Substitutions in a nanobody against an AraC/XylS-type helix-turn-helix protein

The target, an HTH araC/xylS-type domain-containing protein from unclassified Acidobacteriota: MELLAMDQRIEKITLMIEENLHRELSLAWLAQAVNLSPSRMRHMFKTEVGITPTQYMQRLRMQRAKELLESTFLQVKEVRCRVGVNDDSHFVQEFKRAYGQTPLRYRTCYLEFMSEHEEFESDSHFRI

The starting nanobody: EVQLVESGGGLVQAGGSLRLSCVASGIILNLFLLAWYRQPPGNERDWVATIDGGDTNYADSVKGRFTVSRDNAKNTLYLQMNSLEPEDTATYYCWDGLRKIWGQGTLVTVSS

The two are predicted to dock like this:
């Protein structure tokens, strides 16, 4: 089965957001990259995706934060910085809204679950 | 393997109802940015509905007739379609927007 692609300009915007999560992105910059006004781009994005570009960016930052909490040993504040969120309180609140737990508790529960259900062996992480 | 699998499509008379299901396997569905799209025969794909946390958004053409919902216990996204019209004939796809995963589609045919 062949998957359907969304509008190429909207797809480009999603990729630009994904590649630049760590920094401040302006709607004007995104719109210019696809030859649209900011207003037109926001409208097309919402029509194609169902939420605004700003909401999309926020959701993607939380998804990326979750992945980093699961796959790395980075401190929570380093995870926050890597996904481009500058405010600790805001980060914790949005992560709880998205995943039901604070970032720290999420990682703790995830690691406990993984240790109970999966053998985990990595020479690079645990050698002395 | 990570998959989204749609079901519940079929042939229905105009004015009828169908409920589509999208079941995720290999992952737990995100709490945010799940959507339904449709592709009418010979036409481009159209956005139908999005559920994003507790918020729902609908295309004008389906507002009041379609309802998107999620059952977290069953790891399933639903689309309830009421008052179906021949113009609703399409292949319907579910989409996890954060993981960029599409389902394979389920065909809905509305006869007049």
């Amino acid at each position: 089965m062949e998957l359907l692609a969304m509008d190429q300009r909207i797809e480009k915007i999603t990729l630009m957001i994904e590649e630049n999560l760590h920094r401040e992105l302006s709607l004007a910059w995104l719109a210019q990259a696809v030859n649209l006004s900011p207003s037109r781009m926001r409208h097309m994005f919402k029509t194609e995706v169902g939420i605004t570009p700003t909401q999309y960016m926020q959701r993607l930052r939380m998804q990326r934060a979750k992945e980093l909490l699961e796959s790395t040993f980075l401190q929570v504040k380093e995870v926050r910085c890597r996904v481009g969120v500058n405010d600790d309180s805001h980060f914790v609140q949005e992560f709880k809204r998205a995943y039901g737990q604070t970032p720290l508790r999420y990682r703790t529960c995830y690691l406990e679950f993984m240790s109970e259900h999966e053998e985990f062996e990595s020479d690079s992480h645990f050698r002395i | 393997e990570v998959q989204l699998v749609e079901s519940g499509g079929g042939l229905v008379q105009a004015g009828g109802s169908l409920r589509l299901s999208c079941v995720a396997s290999g992952i737990i569905l995100n709490l945010f940015l799940l959507a339904w799209y449709r592709q009418p025969p010979g036409n481009e794909r159209d956005w139908v509905a999005t559920i994003d946390g507790g918020d729902t958004n609908y295309a004008d053409s389906v507002k009041g007739r379609f309802t998107v919902s999620r059952d977290n216990a069953k790891n399933t996204l639903y689309l309830q379609m009421n008052s179906l019209e021949p113009e609703d004939t399409a292949t319907y796809y579910c989409w996890d927007g954060l993981r960029k995963i599409w389902g394979q589609g389920t065909l809905v045919t509305v006869s007049s």

The site was mostly helical. The nanobody's framework and CDR2 lay against target residues T47 to I51, with the framework also reaching the loop at L4 to M6. CDR1 extended toward target A98 and Y99, and CDR3 toward E18 and the helix carrying R59 to Q63.

All structures and effects here came from computational prediction, and none was measured. Numbering is sequential along each chain, not by an antibody scheme. Each design was compared with its parent, the best sequence up to that point.

With N57Q in place, predicted binding fell. In CDR2, N57 had hydrogen-bonded to the backbone of target G50, and the variant could not be placed reliably. Glutamine offers the same amide one carbon farther out, so reach may have mattered.

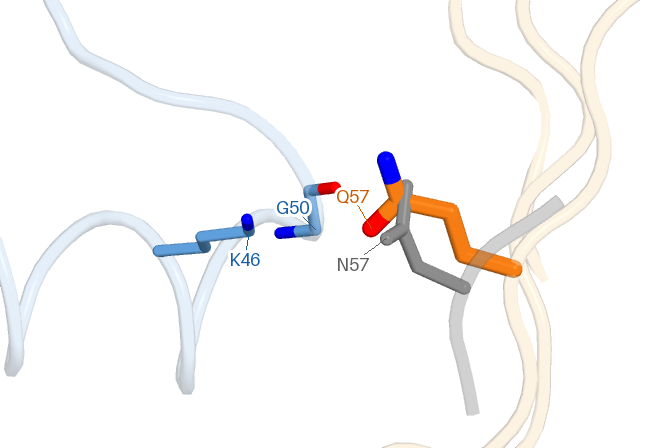
N57Q near target K46 and G50, with the old side chain in gray, the new one in orange and target residues in blue. In every panel, a dashed line is a polar contact in that particular model; the description keeps to bonds found in a majority of the models.

L98Y and K100R, placed together in CDR3, shifted predicted binding favorably. L98 had rested against target R59, L60 and Q63. Tyrosine kept the latter pair, reached E67 and hydrogen-bonded to R64 and E67, as suits a ring with a polar tip. R100 preserved the lysine's salt bridge to target E18. The design did not separate the two effects, and both substitutions entered the parent.

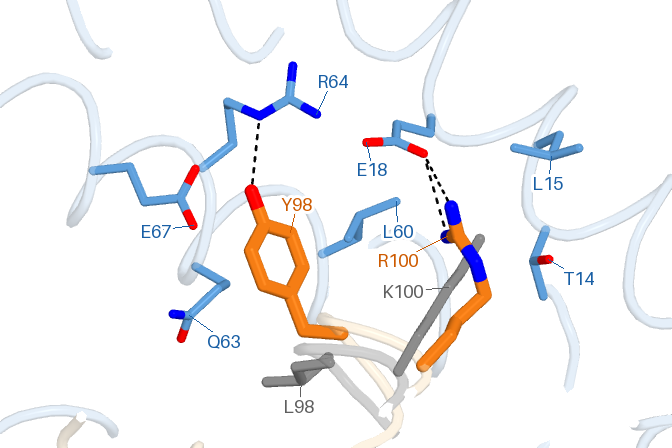
L98Y and K100R with target T14, L15, E18, L60, Q63, R64 and E67.

In this binder, L33R with Y98T sharply reduced predicted binding, leaving no dependable pose. CDR1's L33 had touched target I51 and Y56, a hydrophobic patch that may suit a charge poorly. Threonine was probably too short to replace the bonds from Y98 to target R64 and E67. Either could have been responsible.

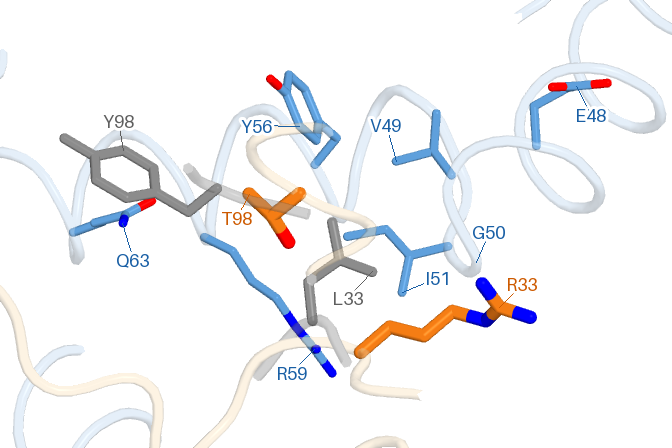
L33R and Y98T near target I51, Y56, R59 and Q63.

With N30S and F32N in CDR1, modelled binding dropped. N30 had grazed target Q63 and Y99, while serine made no lasting contact. F32 had leaned on target R59 and A98, while asparagine only brushed Q63. The smaller side chains seemed to give up contact, though their shares of the loss were unknown.

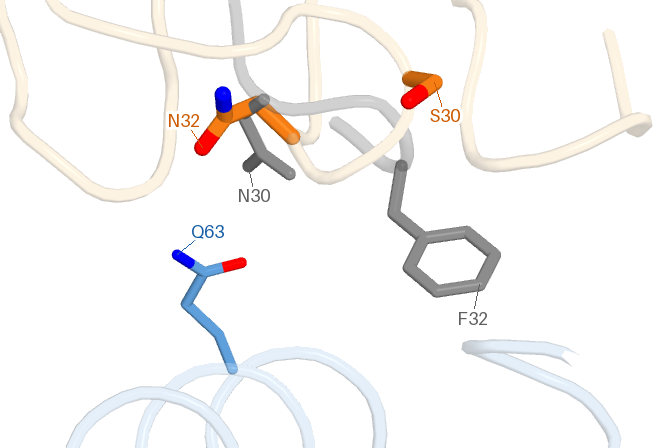
N30S and F32N near target Q63, with the old binder laid onto the new pose.

F32E alone moved predicted binding in a favorable direction and was carried forward. The side chain left target R59 and A98 to lie against Q63 and Y99. An aromatic ring was therefore dispensable here, and an acid plausibly suited the neighborhood of target R59 and K66, although no salt bridge appeared in this design.

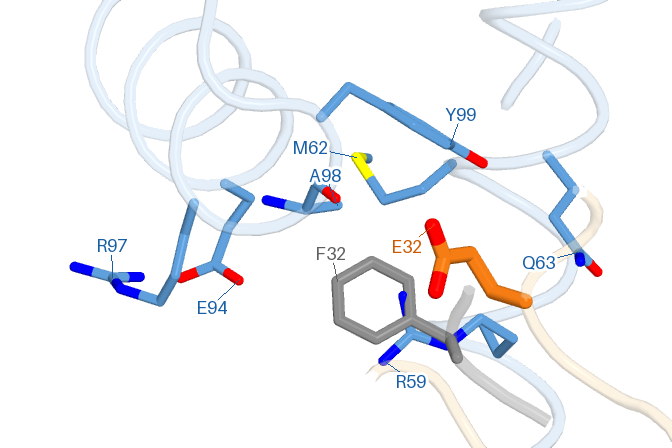
F32E with target R59, Q63, A98 and Y99.

The CDR3 pair Y98W and R100Y greatly reduced expected binding, and the pose became uncertain. Tryptophan lacks the hydroxyl that probably linked Y98 to target R64 and E67. R100 had lain along target T14 and L15 while pairing with E18, a salt bridge tyrosine cannot make. Neither loss could be singled out.

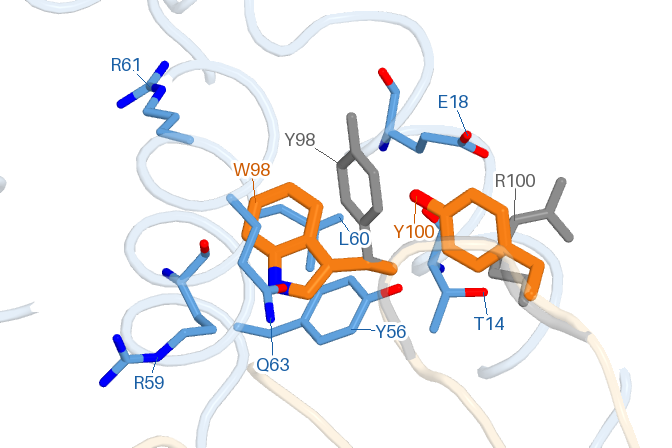
Y98W and R100Y near target T14, E18, L60 and Q63, with the variant laid onto the parent's pose.

With G97N in place, predicted binding fell steeply and no credible arrangement emerged. The backbone of G97, in CDR3, had hydrogen-bonded to target Y56. A side chain may have crowded that close approach or disfavored a loop shape that glycine allows.

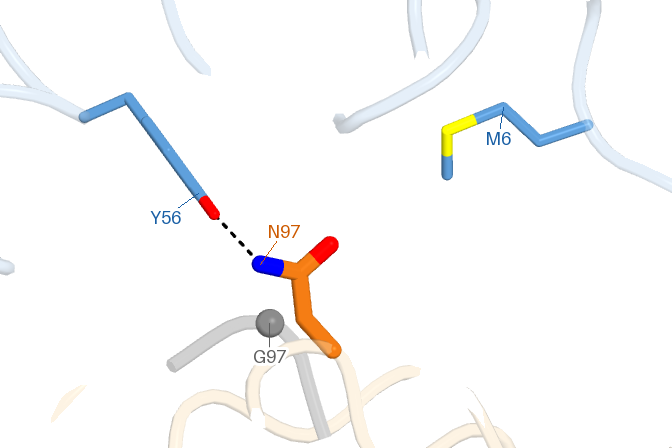
G97N beside target M6 and Y56.

L31E and G97Q, introduced together, shifted predicted binding far downward, again without a reliable pose. CDR1's L31 had only skimmed target Q63, whereas G97 supplied the bond to target Y56. Losing glycine could have sufficed, given the previous design, so little was learned about L31E.

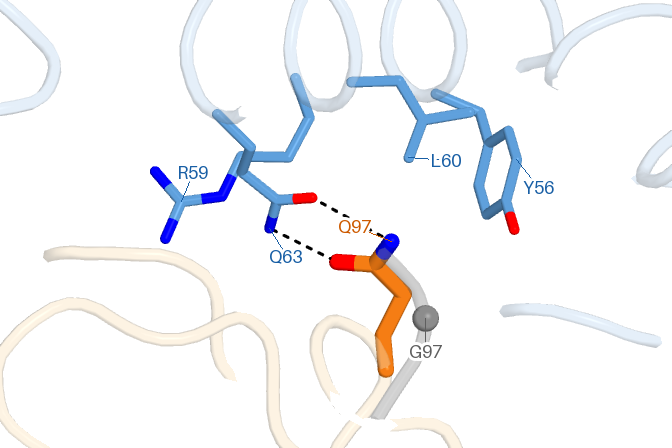
G97Q among target Y56, R59, L60 and Q63.

In this binder, W95V cut modelled binding heavily. At the base of CDR3, W95 had nestled against target M6 and V49. The valine variant had no trustworthy placement, perhaps because so small a side chain could not span that hydrophobic surface.

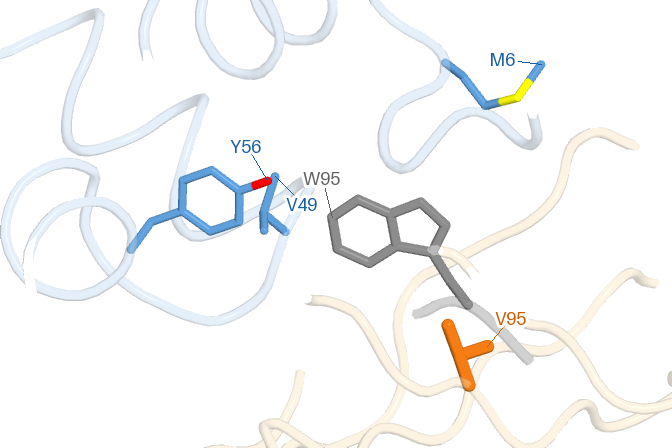
W95V with target M6, V49 and Y56.

With R100K restoring the original lysine, predicted binding declined. Lysine kept the salt bridge to target E18 and hydrogen-bonded to T14, but lost arginine's packing along T14 and L15. Elsewhere, binder E32 slipped off target Q63, and binder R45 lost contacts with A5 and M6. Arginine's broad, flat end apparently contributed more than charge.

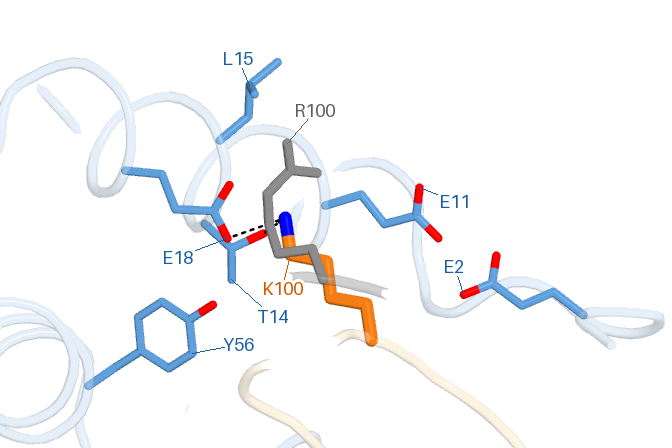
R100K with target T14, L15 and E18.

G53E, placed in the parent's CDR2, shifted predicted binding very unfavorably. Glycine had been in faint contact with target R59, and glutamate merely brushed R59 and A98 without forming a salt bridge. These contacts did not explain so large a loss.

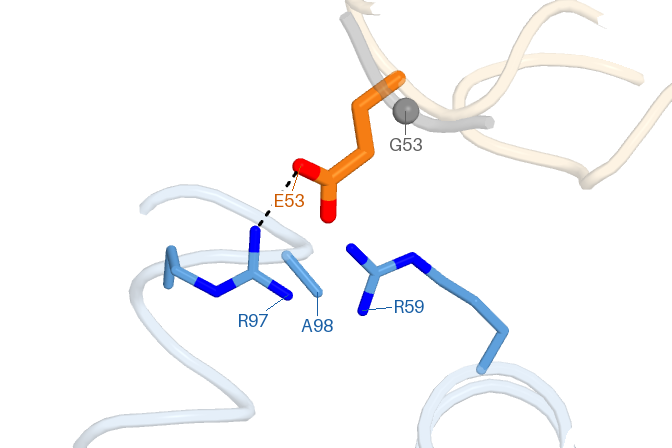
G53E near target R59, R97 and A98.

Together, E32P and Y98H reduced expected binding. Proline stayed against target Y99 but lost Q63. Histidine retained target L60, Q63 and the hydrogen bond to E67, but no longer engaged R64. Each position kept only part of its contacts, and either might account for the decline.

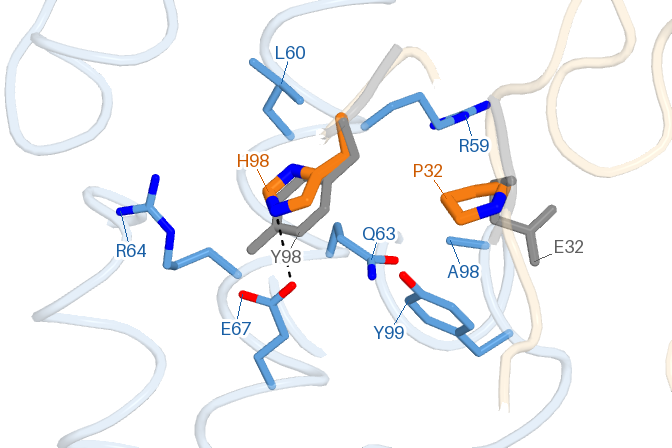
E32P and Y98H with target L60, Q63, R64, E67 and Y99.

With R100S in place, predicted binding plunged and the complex could not be modelled with confidence. Serine had neither the charge to pair with target E18 nor the length to cover T14 and L15, which may explain why it fared worse than lysine had.

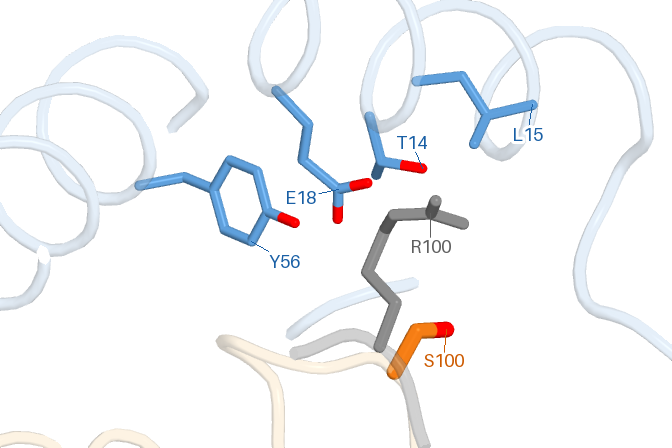
R100S with target T14, L15 and E18.

L29S in CDR1 shifted predicted binding very favorably and joined the parent. Leucine had made no consistent target contact, and serine only grazed target K66 and E70. The gains came nearby: binder N30 settled against target Q63 and hydrogen-bonded to its backbone, while the backbone of binder E32 also bonded to Q63. Removing the leucine may have let the loop sit closer to this helix.

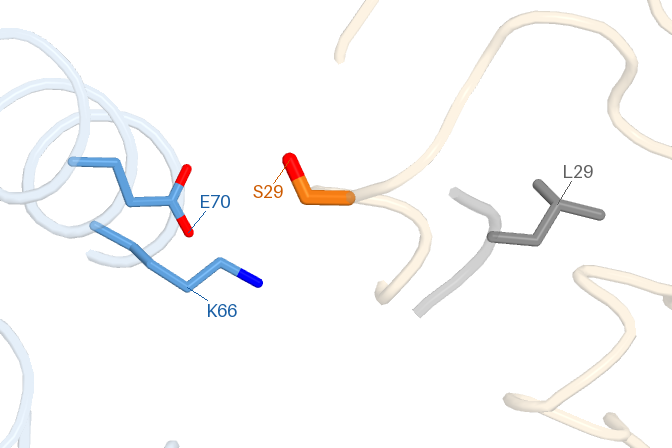
L29S near target K66 and E70, with the old binder laid onto the new pose.

In this new parent, R100K strongly reduced modelled binding. The salt bridge to target E18 again survived while the packing along T14 and L15 disappeared. Binder N30 also lost its hold on target Q63 and K66, suggesting that arginine in CDR3 helped maintain the pose on which CDR1 relied.

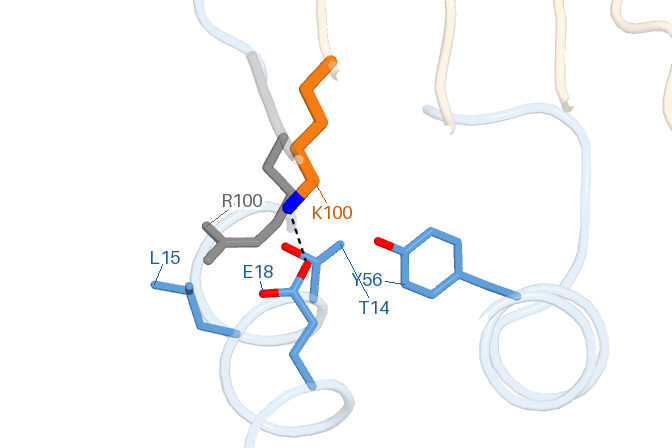
R100K in the L29S parent, with target T14, L15 and E18.

With N30Q and D52E, predicted binding fell a long way and no pose was convincing. N30 had hydrogen-bonded to target K66 and the Q63 backbone. CDR2's D52 had touched target I51 and formed a salt bridge with R59. Both substitutions kept the functional group but added a carbon, so either may have overshot its partners.

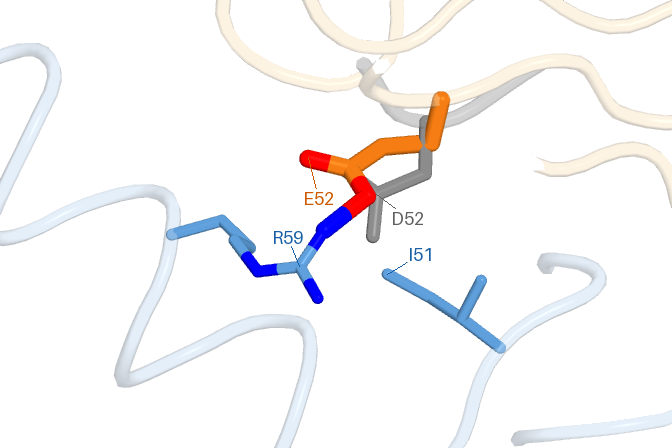
D52E with target I51 and R59.

T50N, placed in CDR2, moved predicted binding sharply down and left the placement unresolved. T50 had hydrogen-bonded to the backbone of target V49. Asparagine can also donate a hydrogen bond, but its longer, flat side chain perhaps fitted poorly where the compact threonine had sat.

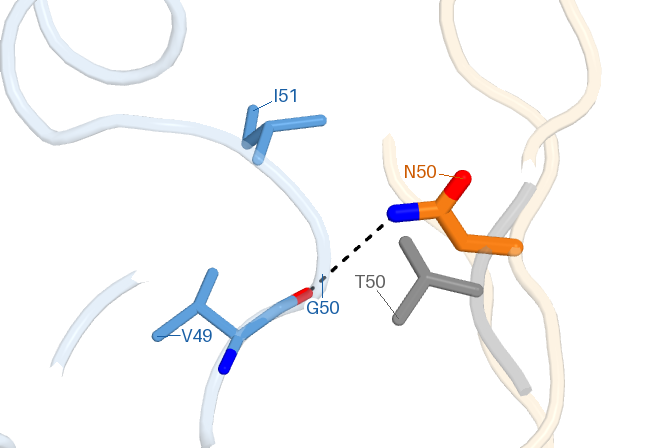
T50N with target V49, G50 and I51.

In this binder, W95F greatly reduced expected binding. Like valine, phenylalanine gave no dependable pose to preserve the contact with target M6 and V49. Aromatic character alone was apparently insufficient, pointing to the size or shape of tryptophan's double ring.

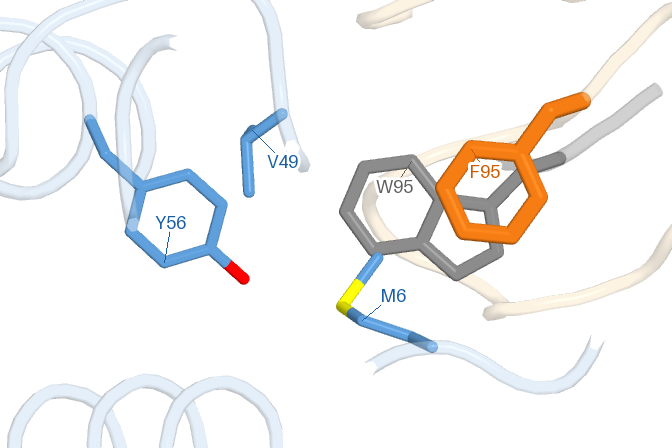
W95F with target M6, V49 and Y56.

The best design overall carried L29S, F32E, L98Y and K100R. It was predicted to bind far better than the start, through a confidently modelled interface. Its sequence: EVQLVESGGGLVQAGGSLRLSCVASGIISNLELLAWYRQPPGNERDWVATIDGGDTNYADSVKGRFTVSRDNAKNTLYLQMNSLEPEDTATYYCWDGYRRIWGQGTLVTVSS

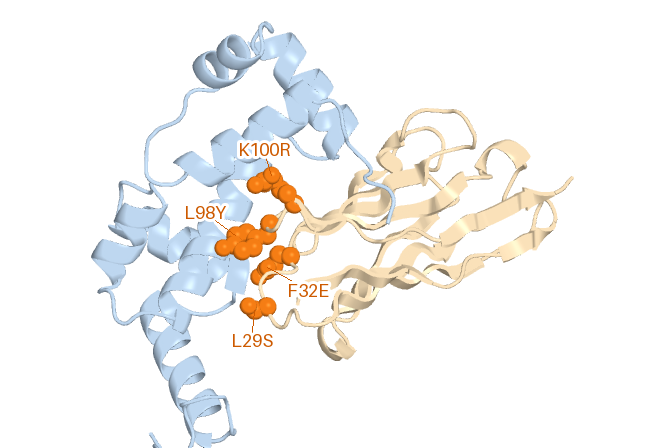
The final complex, with the target in pale blue, the binder in pale orange and side chains that differ from the start as orange spheres.

In CDR3, the predictions favored tryptophan at 95 against target M6 and V49, glycine at 97 beside Y56, and arginine at 100 to pair with E18 while covering T14 and L15. Tyrosine at 98 offered packing and hydrogen bonds at target R64 and E67, though it was never changed alone.

In CDR1, they favored serine over leucine at 29 and glutamate over phenylalanine at 32, where E32 ultimately formed a salt bridge with target K66 and a hydrogen bond with Y99. In CDR2, they favored the short polar T50 and N57 against the backbone of target V49 and G50, and glycine over glutamate at 53. Binder N30 at target Q63, L33 at I51 and Y56, and D52 at R59 also held the interface, but were changed only in pairs. Framework Y37, R45, W47, Y93 and W102 met target L4 to M6 and E48 to G50 and went untested.

The predictions argued against shrinking W95, adding a side chain at 97, and assuming that similar chemistry would do: W95F, R100K, N57Q and T50N all lowered predicted binding. This target appeared to want the right length and shape as much as the right charge or polarity.